# Substitutions in a nanobody against a heat-shock protein

The target was a heat-shock protein, or possibly one domain of it, from unclassified Candidatus Omnitrophota.

Target sequence: MWRFIMENEILKPTVCPNVLVKHDDKNEGLDVEVDLPAVDKNKIDLTLGESGFCVYAERDDEKYEGCFHLAHLVNKNKAKAKYENGLLKFNVPFKESIKEKNIRIE

Starting nanobody, numbered sequentially like the target: QVQLVQSGGGLVQAGGSLRLSCAASVRLSDIYRMGWYRQAPGKQRELVADIYNRGRANYADSGKGRFTISRDNAKNTVYLQMNRLKPEDTAVYYCHALIVLDGPEEAWGQGTQVTVSS

Predicted complex (target, then binder):
Amino acid sequence: MWRFIMENEILKPTVCPNVLVKHDDKNEGLDVEVDLPAVDKNKIDLTLGESGFCVYAERDDEKYEGCFHLAHLVNKNKAKAKYENGLLKFNVPFKESIKEKNIRIE
Amino acid sequence: QVQLVQSGGGLVQAGGSLRLSCAASVRLSDIYRMGWYRQAPGKQRELVADIYNRGRANYADSGKGRFTISRDNAKNTVYLQMNRLKPEDTAVYYCHALIVLDGPEEAWGQGTQVTVSS
């Protein structure tokens, strides 16, 4: 109701989204889920660094924004992301392989 | 350390225009959000405009319709075009960036005086 009186500056609350980070099934990278219910996927802005990311999204009555650290160095150039069912999901490989290598002991 | 170098301020008569520039020491693709705040004497610092990595721009009411923020990725520079300036726009303008190069960090420019005479 009051937002029609303030049409030129509609105030939307800003919420820090919930984030879940886990190792992927092959332990080659991270699976990240960002809880962004009912947002316009074309208005999601995700910026990924080697050890963190920032995300923006909005829906009619809320804005989501947050910056998060990752516990691993990742290869940000190989991230793959999709949004479905209210979740922004992306996988990003580790910058250095953490796969165990058999080390010969001499 | 990320550095933001500002230019383009000065003195202008009411109704005039100025273009502020802010050059970053990192690629703009590593900057999540960049823009300007301003602070007049005796007042709190306030957002003027910012722009996200993918080009989404936001404007405070005070400059909406008169100010335009833009990015030049090739020059690692963000611009604020300020038209139809008013004496009330007189302030020190500070460039600000939220960078995600490693993890998230922020940087501020040195400040640029804008003075609008009536």

However plausible they seem, all structures and binding effects here were computed rather than measured.

Step 1. Our calculations indicated that Y52L with N53D, in CDR2 of the starting template, disfavored complex formation. Binder Y52 had rested against target Y56 and E65, hydrogen-bonding to the latter, while leucine kept only the Y56 contact. Binder N53 had hydrogen-bonded to target D45 and T47, but aspartate merely grazed T47. Either loss could have mattered.

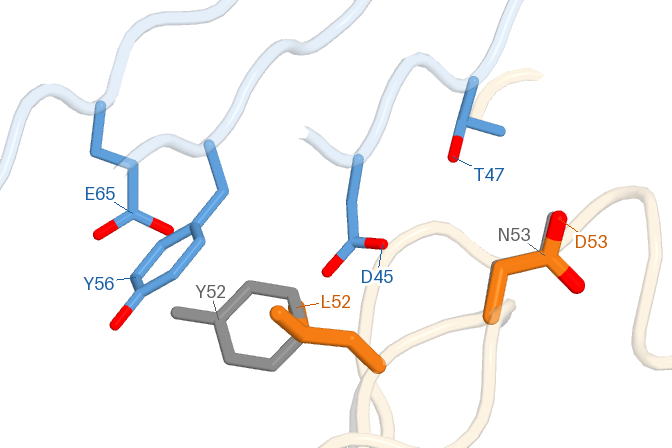
Y52L and N53D near target D45, T47, Y56 and E65, with old side chains gray, new ones orange and target residues blue. Dashes in these pictures mark polar contacts in a single prediction; only those that persist from model to model count as bonds in the text.

Step 2. Our model suggested that Y52K with R56K greatly hindered recognition of the target. The binder's R56 had contacted target Y56 and formed a salt bridge with E58. Lysine retains that charge but lacks the flat shape of arginine or tyrosine. No reliable pose emerged to test that explanation.

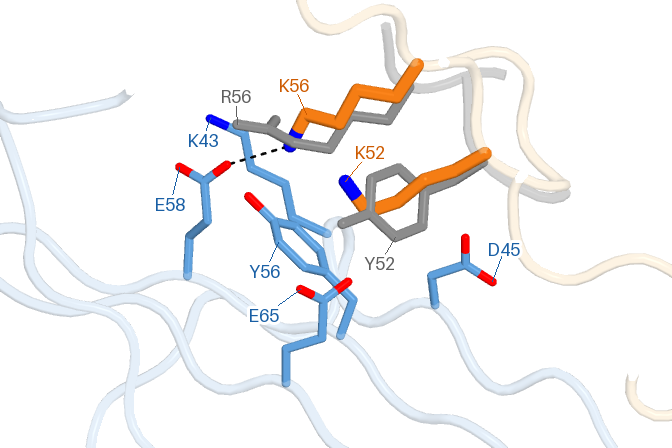
Y52K and R56K with target K43, D45, Y56, E58 and E65.

Step 3. The short version for Y52S with V100A: much worse predicted binding. V100, in CDR3, had nestled against target T47, F53 and C54. Shrinking both side chains plausibly removed packing from two loops at once, though the nanobody could not be placed with confidence.

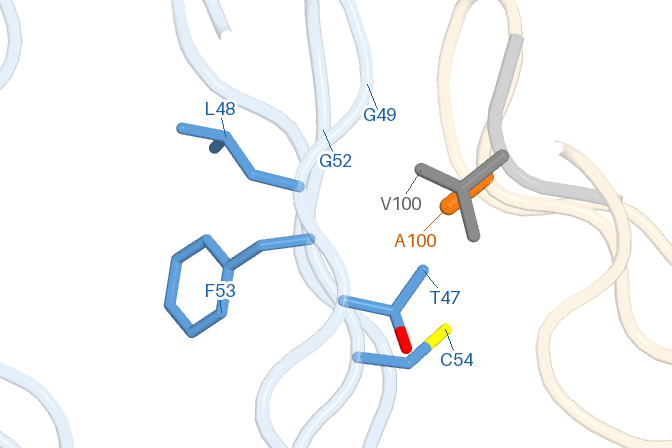
V100A beside target T47, F53 and C54.

Step 4. Compared with the template, S29I with Y32W in CDR1 was computed to be negative for binding. Binder residue 29 went from brushing target T47 to having no steady contact. Tryptophan still covered target C54, V55 and Y56 but lost the tyrosine's hydrogen bonds to V55 and E65. The pose shifted, perhaps to fit the larger ring, and binder D30 lost its salt bridge to target K76.

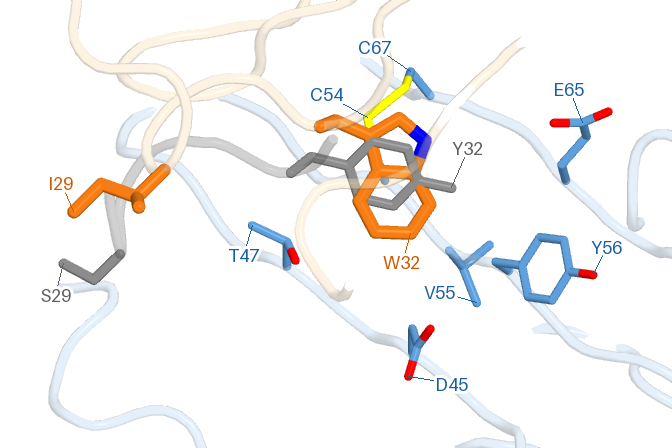
Y32W and S29I, with target residues including T47, C54, V55, Y56 and E65.

Step 5. Calculations indicated that Y52R with D102E disfavored the complex. Arginine stayed against target Y56 and formed a salt bridge with E65. In CDR3, glutamate kept the backbone hydrogen bonds to target E50, S51 and G52, along with a negative charge near E50. The contacts did not clearly explain the decline.

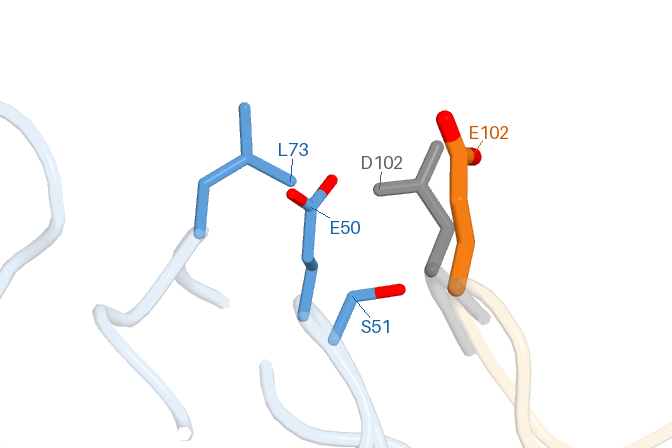
D102E near target E50 and S51.

Step 6. According to the model, S29L with L101F hindered recognition. Leucine, like serine, only skimmed target T47, and binder residue 101 kept its backbone bond to target E50, so the added bulk bought no packing. Elsewhere, binder R54 lost hydrogen bonds to target I44 and D45, a possible indirect cost.

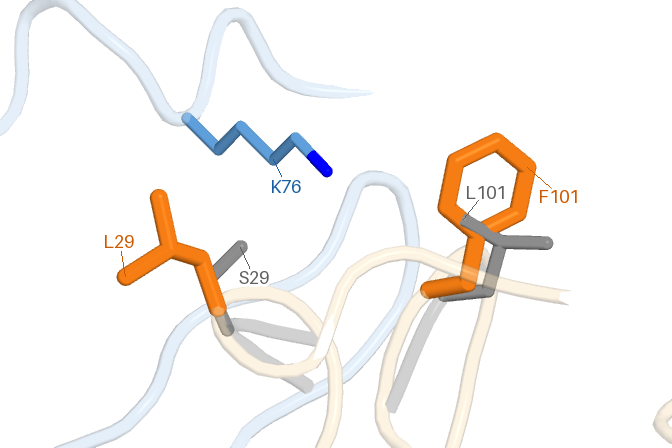
L101F and S29L, shown with target K76.

Step 7. In brief, Y52V with V100I was predicted to give much weaker binding, with no dependable pose. Valine cannot supply the tyrosine's hydrogen bond to target E65, and isoleucine may have crowded the patch at target T47, F53 and C54. Their effects could not be separated.

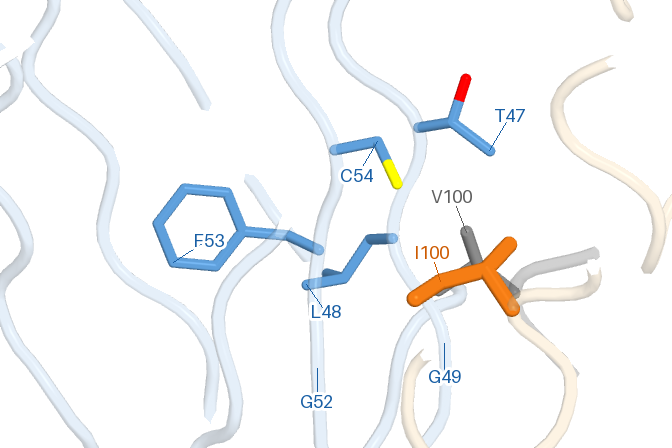
V100I beside target T47, F53 and C54.

Step 8. For N53Y with V100I, the computed outcome against the template was strongly negative, and the binding geometry was uncertain. A bulky ring may not fit where asparagine had bonded to target D45 and T47. A second setback involving V100I cast suspicion on it, although it was never tested alone.

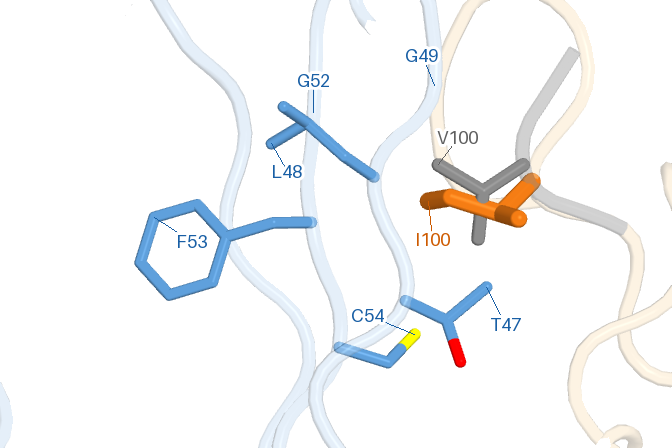
V100I with target residues including T47, G49, F53 and C54.

Step 9. Our calculations indicated that Y32F with R54S favored complex formation. Phenylalanine gave up the tyrosine's hydrogen bonds but kept its packing on target T47, C54, V55, Y56 and E65, and added D45. The ring therefore seemed more important than the hydroxyl. Serine replaced arginine's contacts with target I44 and D45 with a hydrogen bond to D45. Neither substitution could be credited alone, and both entered the template.

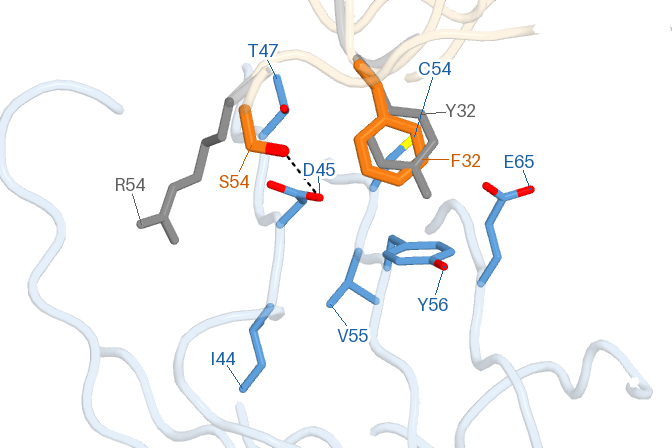
Y32F and R54S with target I44, D45, T47, C54, V55, Y56 and E65.

Step 10. The model suggested that D30S with F32I severely hindered recognition, and it offered no trustworthy pose. Serine cannot form a salt bridge with target K76, and branched isoleucine probably covers the strand around target C54 less well than a flat ring.

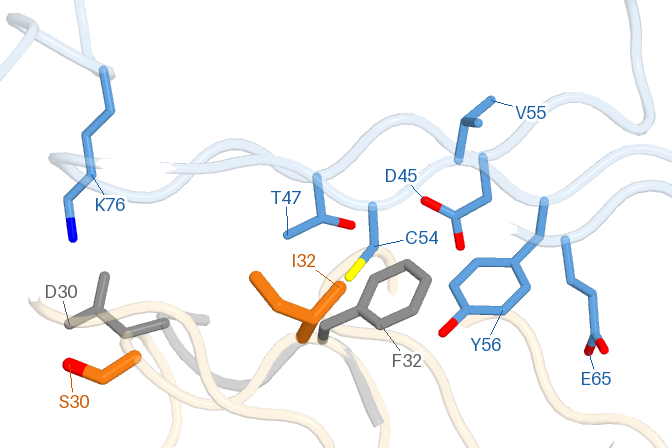
F32I and D30S, with target residues including C54, Y56 and K76.

Step 11. The short version for F32Q with R56Q: binding was expected to be worse. Binder Q32 hydrogen-bonded to target D45 but packed only against T47 and C54. Binder Q56 kept its contact with target K43 while losing Y56 and the salt bridge that arginine made to D45 in this template. The new hydrogen bonds apparently did not repay these losses.

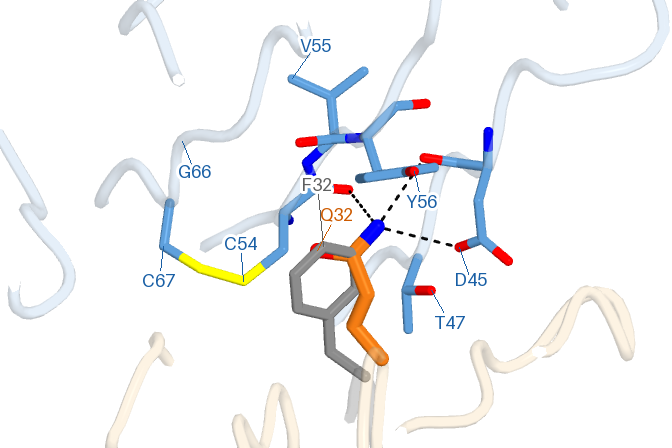
F32Q near target D45, T47, C54, V55 and Y56.

Step 12. Set against the template, L98I in CDR3 was computed to be positive for binding and was carried forward. Leucine had lightly touched target C67, and isoleucine reached C54 as well. The gain belonged to this substitution, but such faint contacts hardly explain it. Isoleucine's preference for extended backbones may have steadied the base of the loop.

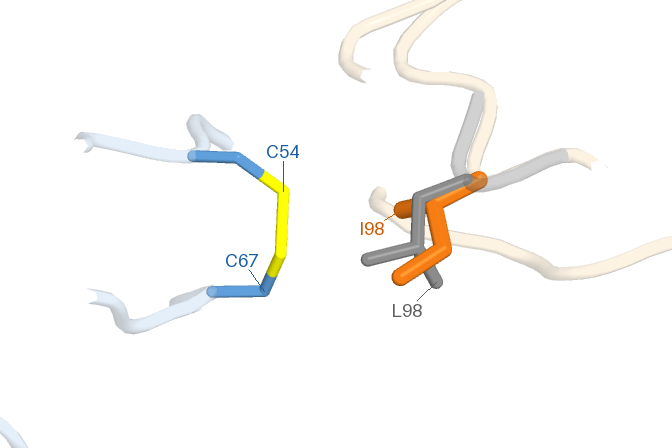
L98I beside target C54 and C67.

Step 13. Calculations indicated that F32S with L101E disfavored complex formation. Serine hydrogen-bonded to target Y56 but lost the ring's contacts with V55 and E65, and the pose moved. Glutamate kept the backbone bond to target E50, while the neighboring binder D102 lost its own. Reduced packing or added negative charge could have been responsible.

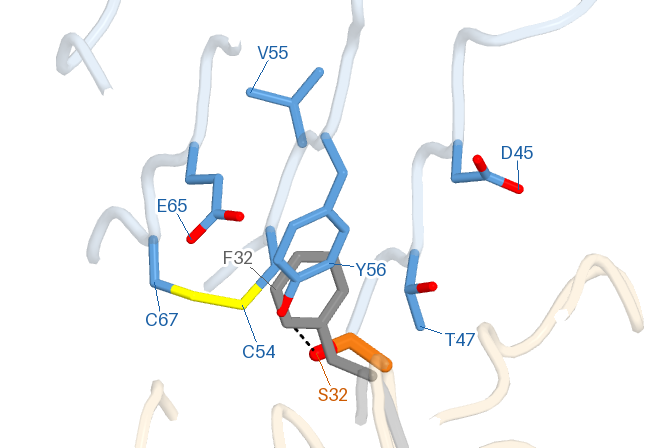
F32S with target residues including T47, C54, V55, Y56 and E65.

Step 14. Our model suggested that Y52S with V100R sharply hindered recognition, leaving the pose unresolved. Serine removed the ring that had rested on target Y56. A long, charged arginine probably suited the patch at target T47, F53 and C54 poorly.

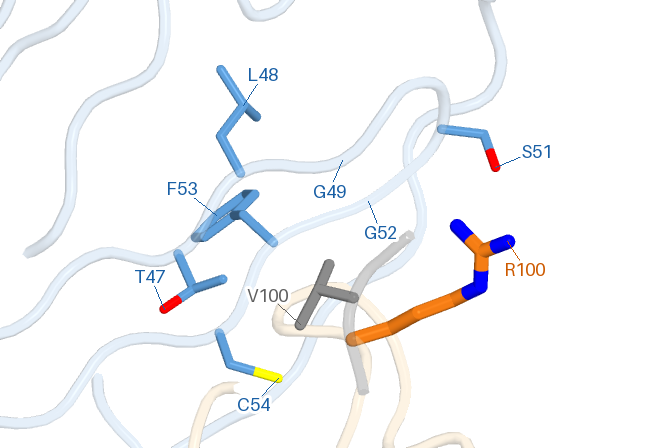
V100R laid onto the earlier design's pose, near target T47, F53 and C54.

Step 15. In short, R56Y with G103P gave far worse predicted binding. The new tyrosine still packed on the target's K43 and Y56, but a hydrogen bond to E58 replaced arginine's salt bridge there. Proline, which is rigid and has no backbone NH, lost glycine's bond to target S51 and only grazed W2. The pose shifted and binder residues 101 and 102 lost their backbone bonds to target E50, suggesting a distorted CDR3.

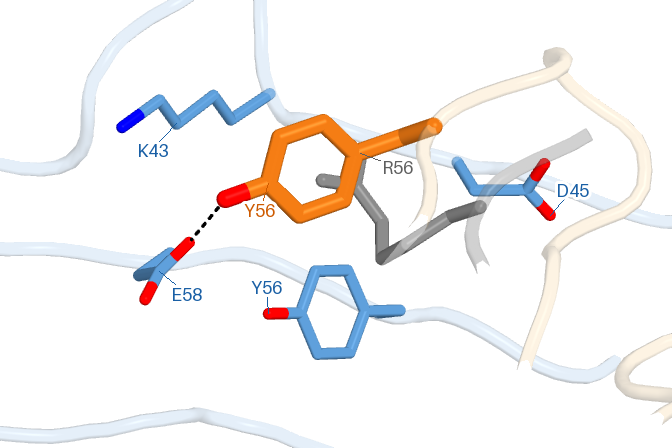
R56Y with target K43, D45, Y56 and E58.

Step 16. Relative to the template, Y52E was computed to be strongly negative for binding. Glutamate still touched target Y56, but it lost the hydrogen bond to E65 and sat close to both acidic D45 and E65. Repulsion probably compounded the loss of the tyrosine, and this time no second substitution shared the blame.

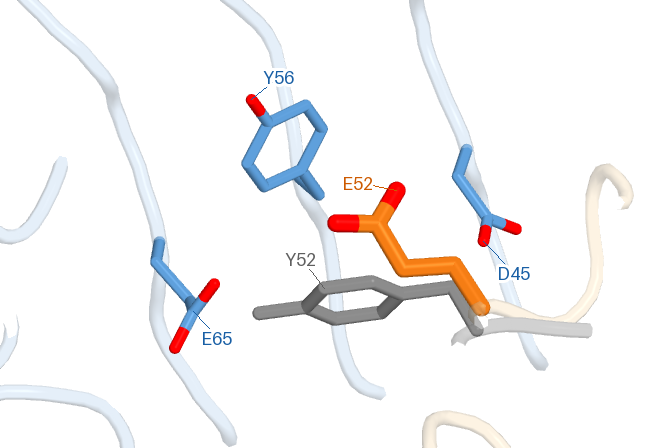
Y52E among target D45, Y56 and E65.

Step 17. Our calculations indicated that S54R with D102G favored the complex, and both were kept. The restored arginine again hydrogen-bonded to the backbone of target I44 and lay against D45. Glycine lost a side-chain bond to target S51 but preserved the backbone bonds to E50, S51 and G52, while removing a negative charge near E50. Either change could have supplied the gain.

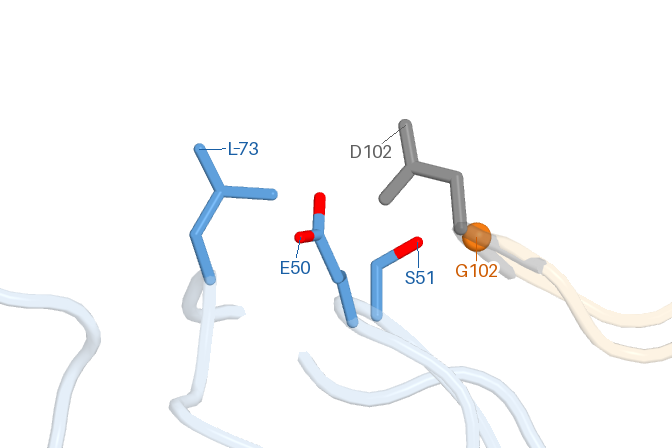
D102G near target E50 and S51.

Step 17 produced the best design overall, which differed from the start by Y32F, L98I and D102G. It had a confidently modelled interface and was predicted to bind far better than the starting nanobody.

Final sequence: QVQLVQSGGGLVQAGGSLRLSCAASVRLSDIFRMGWYRQAPGKQRELVADIYNRGRANYADSGKGRFTISRDNAKNTVYLQMNRLKPEDTAVYYCHAIIVLGGPEEAWGQGTQVTVSS

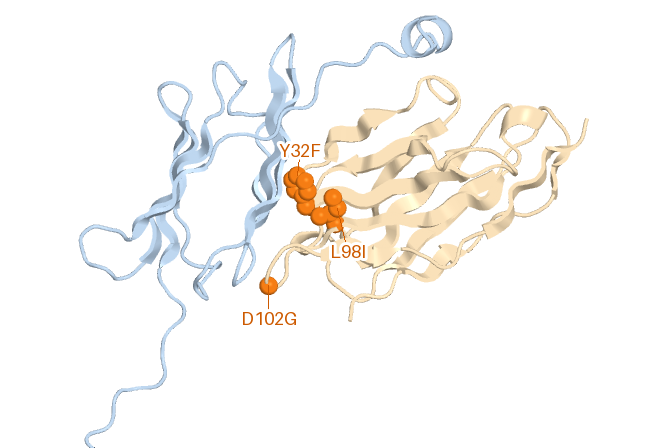
The final complex, with the target pale blue, the binder pale orange and side chains that differ from the start as orange spheres.

For this target, the predictions favored phenylalanine at binder position 32, covering the strand surface around target C54 and Y56, and tyrosine at 52, meeting target Y56 and E65. In CDR3 they favored I98, a compact V100 against target T47, F53 and C54, and glycines at 102 and 103, with backbone hydrogen bonds to target residues 50–52. The best design also kept N53 and R54 near target D45, and salt bridges from binder D30, R33 and R56 to target K76, E65 and E58, respectively. Binder P104 lay against target C54, C67, F68 and H69, though neither it nor R33 was varied.

The predictions argued most directly against an acid at binder position 52. They also discouraged other replacements of Y52 or V100, tryptophan or nonaromatic residues at 32, proline at 103 and negative charge near target E50, although that evidence came from paired substitutions.